Engineer: The target is NrdH-redoxin from a Thorarchaeota archaeon.

Target sequence: MKATVYIAPQCPHAAKLIEFLAANGVEMEKKSILDGDNVVRELFEVSKQRAVPVAVIDGEVFVGFDRRVERRLKRKLEGTGSV

Starting minibinder: SNREKRQKAEIAKLVRVLATIVNKMESDRELNMAISQLRGVVRSARKVRGKIKGSEVSKAERQLKRVIRARKKGDFKKAIKEAKKLIKLLKGLN

In silico complex, binder last:
């Protein structure tokens, strides 16, 4: 299972999201807003907003990383565990 | 040093990207993320530039407090205005 993860270097929530996905065996393609305006544009296109972190998994978009998002991610990872 | 040069360049690059975000942001979530990143940039600027440009870094630190204060008051437009001023100060450090 693979996620595209949009991040920034000084965002503790991004660090926690990365740790969570890694602990659950999710392969990640990480894209940093430091890489340029094209990454910010891409982030806006997929999520309709510019805050990080954002994870995209099987076309489903997860904005931020708090307890609610963590529960959503767990359900998705459990529900797609055969993938 | 090469490390210091790379750190300075990284700060400048992040400031350019944050300028774009601050100019286009429309939500509290975006503002909160921008403030978090700006706080990190100011901290990095203190570390990398504070010895030589301490006064300018201090101005940026005070301006960050103004951004945070405006956000705490719920004045979104003022928070953006103050964040744009902080961006200008940070660009001046490079």
């Amino acid at each position: 299972m693979k996620a595209t993860v949009y991040i920034a270097p000084q965002c503790p929530h991004a660090a926690k999201l990365i740790e969570f996905l890694a602990a659950n065996g999710v392969e990640m393609e990480k894209k940093s807003i430091l890489d340029g305006d094209n990454v910010v544009r891409e982030l806006f296109e997929v999520s309709k907003q510019r805050a990080v972190p954002v994870a995209v998994i099987d076309g489903e978009v997860f904005v931020g990383f708090d307890r609610r998002v963590e529960r959503r991610l767990k359900r998705k990872l459990e529900g797609t565990g055969s993938v | 040093s090469n490390r210091e040069k790379r750190q300075k360049a990284e700060i400048a690059k992040l400031v350019r990207v944050l300028a774009t975000i601050v100019n286009k942001m429309e939500s509290d979530r975006e503002l909160n993320m921008a403030i978090s990143q700006l706080r990190g940039v100011v901290r990095s600027a203190r570390k990398v530039r504070g010895k030589i440009k301490g006064s300018e870094v201090s101005k940026a630190e005070r301006q960050l407090k103004r951004v945070i204060r405006a956000r705490k008051k719920g004045d979104f437009k003022k928070a953006i205005k103050e964040a744009k001023k902080l961006i200008k100060l940070l660009k001046g450090l490079n």

Analyst: Every structure here, and every gain, loss or lack of change, is a computational estimate rather than a measurement.

Engineer: What comes of swapping E30->Y and Q37->T in the binder's second helix?

Analyst: E30 lies against target Q49 and R50 and hydrogen-bonds to the R50 backbone, while Q37 bonds to the backbone of target Q10. The modelled interface deteriorates, and the variant has no reliable placement. A bulky ring and a shorter side chain may be unable to reproduce those bonds.

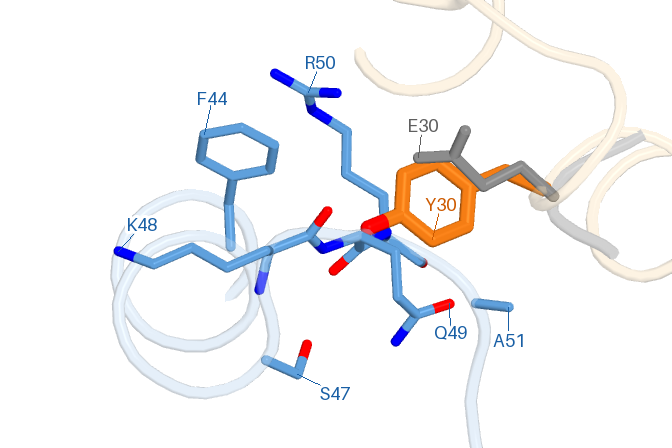
E30->Y near target Q49, R50 and A51, superimposed on the earlier pose, with the old side chain gray, the new one orange and target residues blue. Here and below, any dashes link polar atoms that lie close in one sampled model; the text goes by what most predictions agree on, which may be fewer bonds.

Engineer: How about K13->A with R29->L?

Analyst: K13, in the first helix, touches target L34 and bonds to its backbone. R29, in the second, rests on target A51 and V63. Predicted binding is much weaker, with no dependable pose. Both swaps remove a long, positively charged side chain, and either could be responsible.

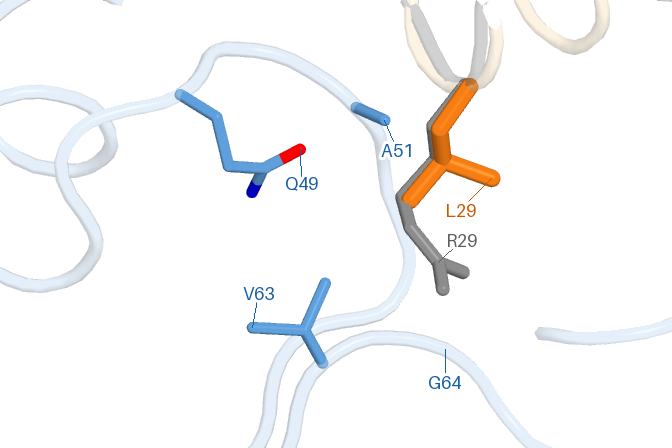
R29->L near target A51 and V63, superimposed on the earlier pose.

Engineer: Suppose the binder takes R29->E and E30->A.

Analyst: These neighbors together cover target Q49 to A51, plus V63. The calculation strongly disfavors the pair and cannot settle on an arrangement. Alanine has no way to make E30's side-chain hydrogen bond, and the charge reversal next door may add to the cost.

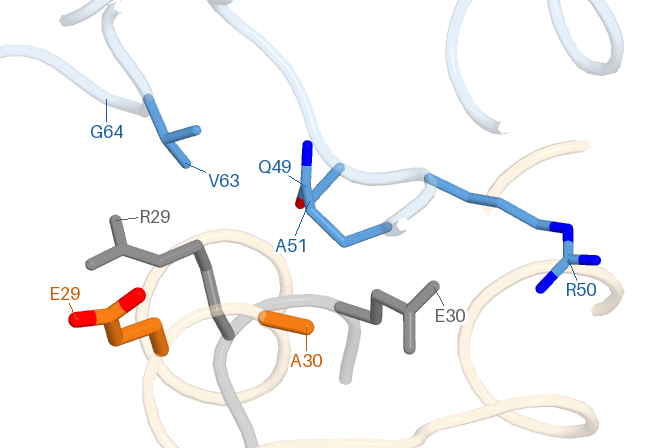
R29->E and E30->A beside target Q49, R50, A51 and V63.

Engineer: And N23->S with S36->N?

Analyst: N23 has no lasting target contact, and S36, in the second helix, only grazes target Q10 and P12. The modelled interface improves greatly, making this the baseline. S23 stays uninvolved, but N36 fits against target P12 and H13. Binder I21 gains target A51, and M33 gains target V63 and G64, although E30 and Q37 lose their backbone bonds. Asparagine's extra reach plausibly helps reseat the helix, but its effect isn't isolated.

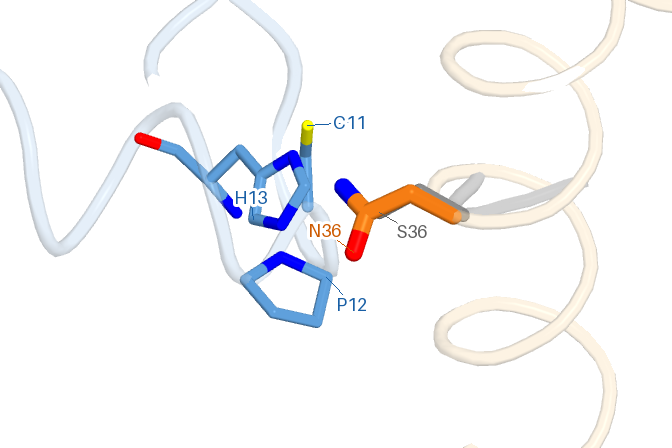
S36->N beside target C11, P12 and H13, with the old binder superimposed on the new pose.

Engineer: What do E30->D and V41->N do?

Analyst: In this baseline E30 leans on target Q49, and V41 brushes target Q10. The combination is predicted to be very harmful, leaving the binder's position uncertain. Aspartate keeps the charge but shortens the reach, which may matter. Both new residues also tend to suit helices less well.

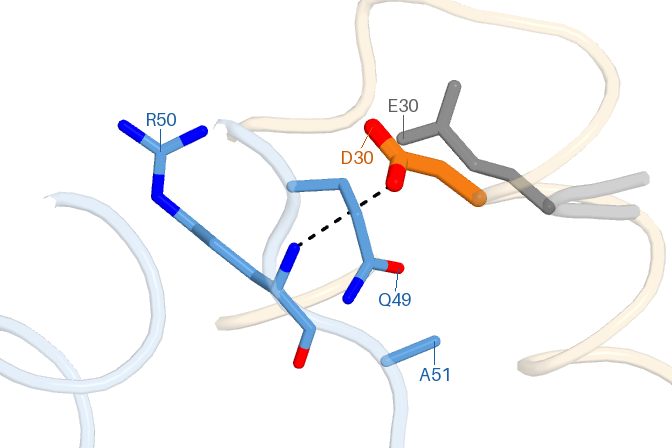
E30->D beside target Q49, R50 and A51.

Engineer: Where do N36->R and G40->S lead?

Analyst: N36 sits on target P12 and H13, while binder G40 skims target Q10 and P12. Predicted binding is far weaker. R36 hardly reaches H13, and S40 only grazes Q10. E30 regains its backbone bond, but binder L14 loses target P9 and Q10, and I21 loses target A51. The larger side chains may shift the binder out of its close fit.

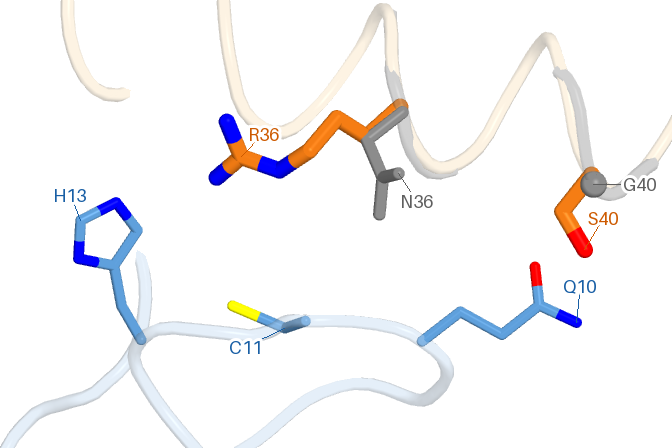
N36->R and G40->S near target Q10, C11 and H13, with the old binder superimposed on the new pose.

Engineer: What about K13->R and K24->E in the first helix?

Analyst: K13 contacts target L34, and K24 lies against target R50, putting two positive charges close together. The calculation disfavors this variant. E24 forms a salt bridge with R50, while R13 keeps little contact with L34. Lost packing might outweigh the new attraction, so a salt bridge alone is no guarantee of a better design.

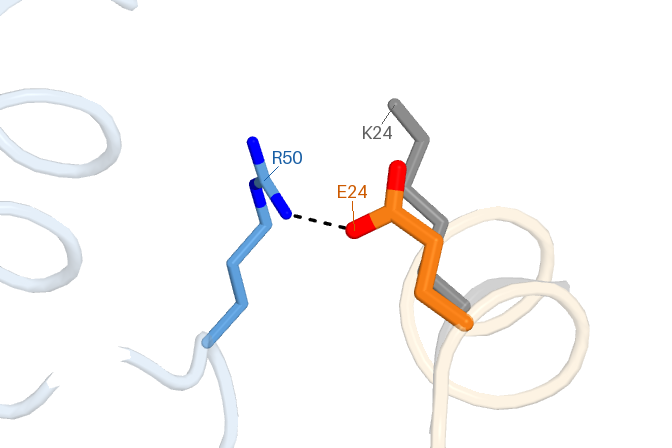
K24->E beside target R50.

Engineer: Take I21->V with M33->L.

Analyst: I21 touches target R50 and A51, and M33 spreads across target A51, V52, V63 and G64. The modelled interface deteriorates sharply. V21 retains only R50, and L33 only A51. Both remain hydrophobic, so shape is the likely issue: valine is shorter than isoleucine, and branched leucine lacks methionine's flexible reach.

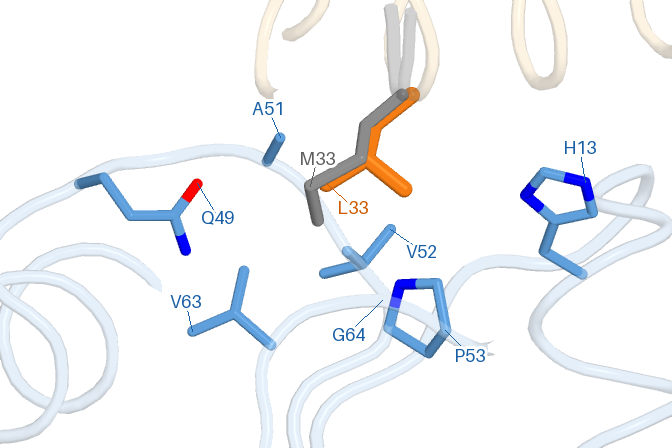
M33->L near target A51, V52, P53, V63 and G64.

Engineer: And if K13->A is paired with A34->L?

Analyst: K13 rests on target L34, while binder A34 makes no steady contact with the target. This pair is predicted to be helpful and joins the baseline. A13 still touches target L34, and the binder's new leucine stays off the interface. Binder V17 gains target L34, and E30 gains target A51 and the R50 backbone bond. Meanwhile I21 loses target A51, and Q37 loses its packing and backbone bond at target V52.

Alanine appears sufficient beside that hydrophobic target residue, and leucine may steady the binder's fold. The result also casts suspicion on R29->L in the earlier pairing, although the background differs.

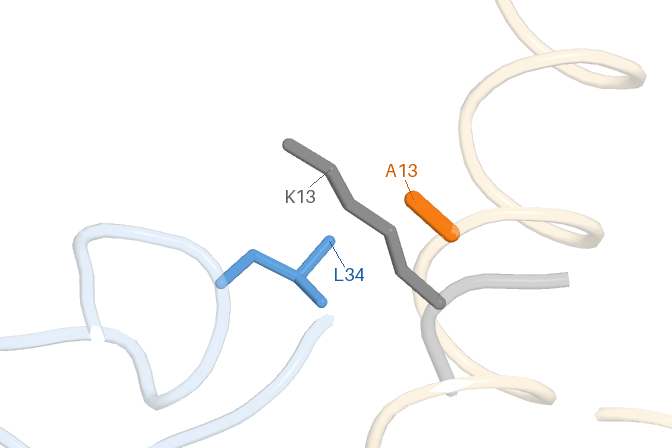
K13->A beside target L34.

Engineer: How does M25->V with R29->N fare?

Analyst: M25, in the loop between the first two helices, touches target A51, and R29 touches target V63. Predicted binding is weaker. V25 no longer holds a contact, N29 scarcely meets V63, and E30 also loses A51. Both replacements are probably too short to span the gap.

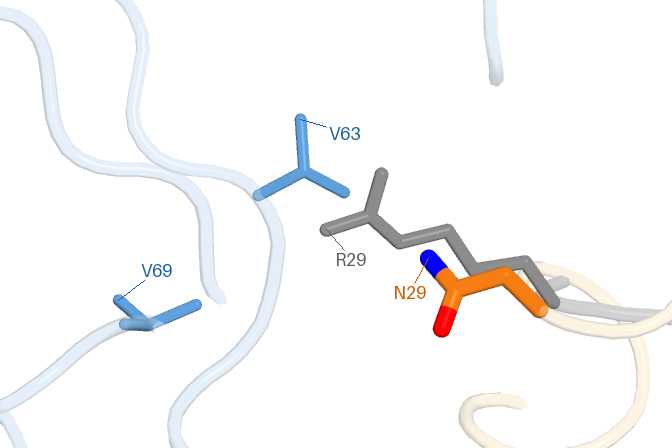
R29->N near target V63 and V69.

Engineer: What happens with L14->Y and E30->T?

Analyst: L14 nestles among target P9, Q10 and L34. E30 contacts target Q49 and A51 and bonds to the R50 backbone. These swaps are strongly disfavored by the calculation. Y14 touches target A8 and L34 instead, and T30 keeps only Q49. Binder A13, R29 and N36 lose target L34, V63 and P12, respectively. The ring may crowd its site, while threonine seems too short to stand in for glutamate.

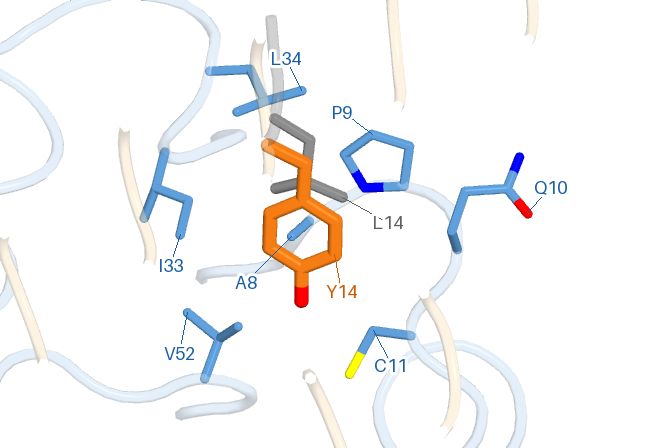
L14->Y among target A8, P9, Q10 and L34.

Engineer: Consider V17->L and V41->F.

Analyst: V17 sits against the hydrophobic target residues I33 and L34, and V41 is only just in touch with target Q10. The modelled interface deteriorates badly, and no trustworthy pose emerges. Extra bulk on both helices could prevent a close approach.

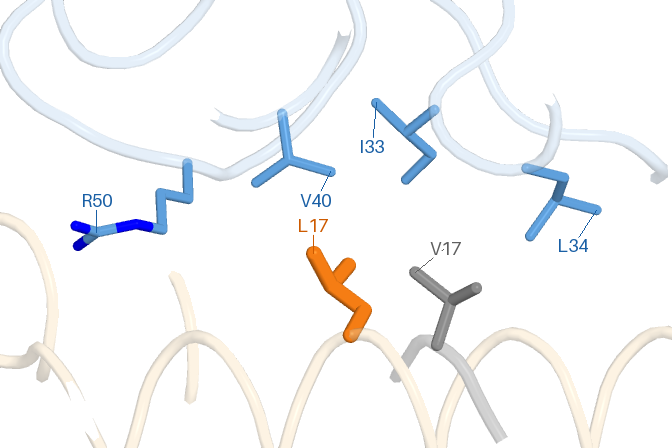
V17->L near target I33, L34 and V40.

Engineer: What follows from M33->Q and N36->G?

Analyst: M33 now covers target A51, V52, P53, V63 and G64. N36 contacts target P12 and H13 and bonds to the H13 backbone. The swaps are predicted to be highly harmful, and the docking becomes unreliable. Glutamine would bring a polar amide to a largely nonpolar patch, while glycine removes a bonding side chain and may loosen the helix.

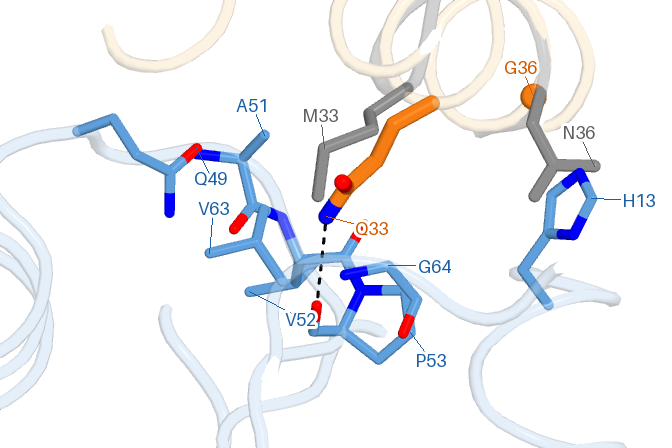
M33->Q and N36->G near target H13, A51, V52, P53 and V63.

Engineer: How about I21->V alongside R29->Y?

Analyst: I21 leans on target R50, and R29 on target V63. Predicted binding is much weaker, without a well-defined complex. Tyrosine may be a poor substitute for flexible, charged arginine, but I21->V has now appeared in two losing variants and could share the blame.

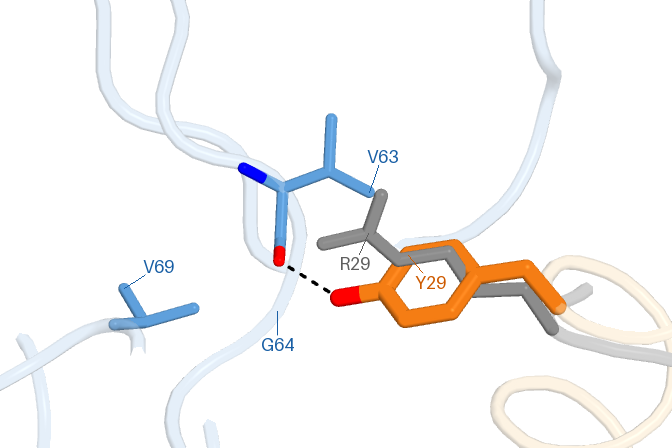
R29->Y near target V63, G64 and V69.

Engineer: And V17->L with R43->E?

Analyst: V17 contacts target I33 and L34, while binder R43 only brushes target P12. The calculation heavily disfavors this combination. L17 keeps both partners and adds target V40, and E43 has no persistent contact. The contacts don't explain so large a drop, though leucine's bulk or the charge reversal could contribute.

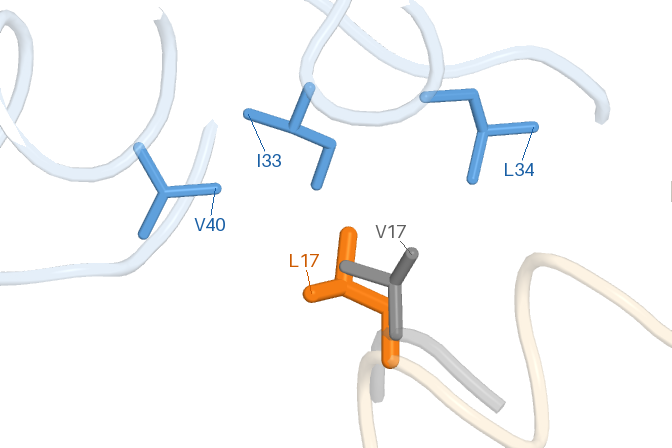
V17->L beside target I33, L34 and V40.

Engineer: What of V41->G and S44->N, further along the second helix?

Analyst: V41 grazes target Q10, and S44 both touches it and hydrogen-bonds to it. The modelled interface deteriorates severely, with no convincing placement. Glycine may weaken the helix, and asparagine may not fit where the small hydroxyl does.

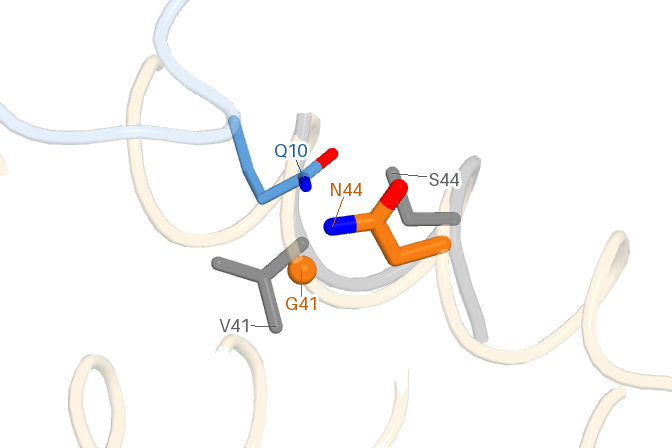
S44->N and V41->G near target Q10, superimposed on the earlier pose.

Engineer: How do N32->D and G92->A turn out?

Analyst: Neither N32, in the second helix, nor G92, in the fourth, is in regular contact with the target. Predicted binding is stronger, and both swaps enter the baseline. The new residues also stay clear of the target, so direct contacts offer no explanation. Alanine may stabilize its helix, and aspartate may suit the positively charged binder residues nearby.

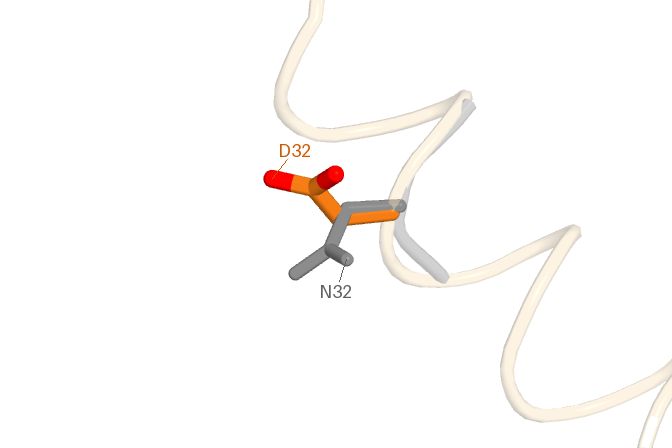
N32->D, with no target residue close enough to be drawn.

Engineer: What about M25->A with N36->P?

Analyst: M25 touches target A51. N36 lies on target P12 and H13, bonding to both the backbone and side chain of H13. The pair is predicted to be very harmful. A25 loses its contact, and P36 merely rests on H13. Binder A13 loses target L34, while K24 and E30 lose their bonds to target R50, whose positive charge now sits close to K24's. Proline lacks the amide and probably distorts the helix, which could spread the damage.

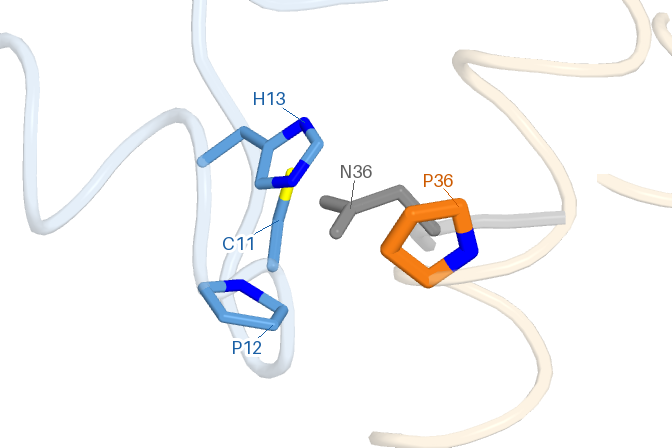
N36->P beside target C11, P12 and H13.

Engineer: Which design comes out best overall?

Analyst: The one carrying K13->A, N23->S, N32->D, A34->L, S36->N and G92->A. Its predicted binding is far stronger than the start's, and its interface is modelled with confidence.

Final sequence: SNREKRQKAEIAALVRVLATIVSKMESDRELDMLINQLRGVVRSARKVRGKIKGSEVSKAERQLKRVIRARKKGDFKKAIKEAKKLIKLLKALN

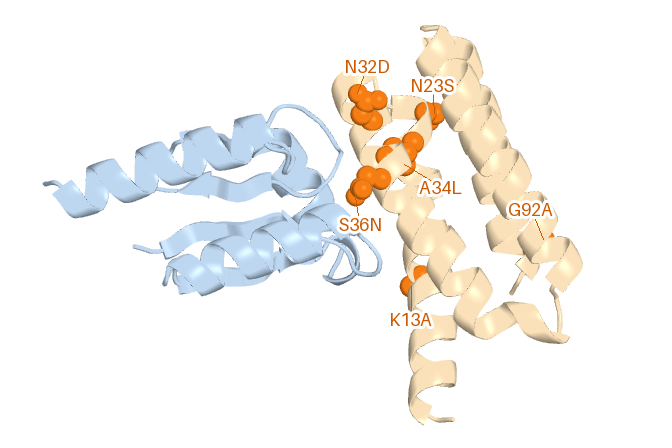
The whole final complex, with the target pale blue, the binder pale orange and side chains that differ from the start as orange spheres.

Engineer: So what does this target want from a binder?

Analyst: The predictions favor flexible methionine at binder position 33, covering target A51 to P53, V63 and G64. On the first helix, they favor modest hydrophobic side chains, A13, L14 and V17, around target I33 and L34. Polar binder residues secure the target's P9 to H13 stretch: N36 bonds to H13, Q37 to the P9 and Q10 backbone, and E10 and S44 to Q10.

Long side chains serve the other edge. Binder K24 and E30 bond with target R50, M25 reaches target A51, and R29 bonds to the target's V63 backbone and forms a salt bridge with target D66.

Because every swap has a partner, individual preferences remain inferences. Still, the predictions argue against shortening binder positions 21, 25, 29 or 30, enlarging 14 or 17, replacing M33, N36 or V41, or introducing glycine or proline into the second helix.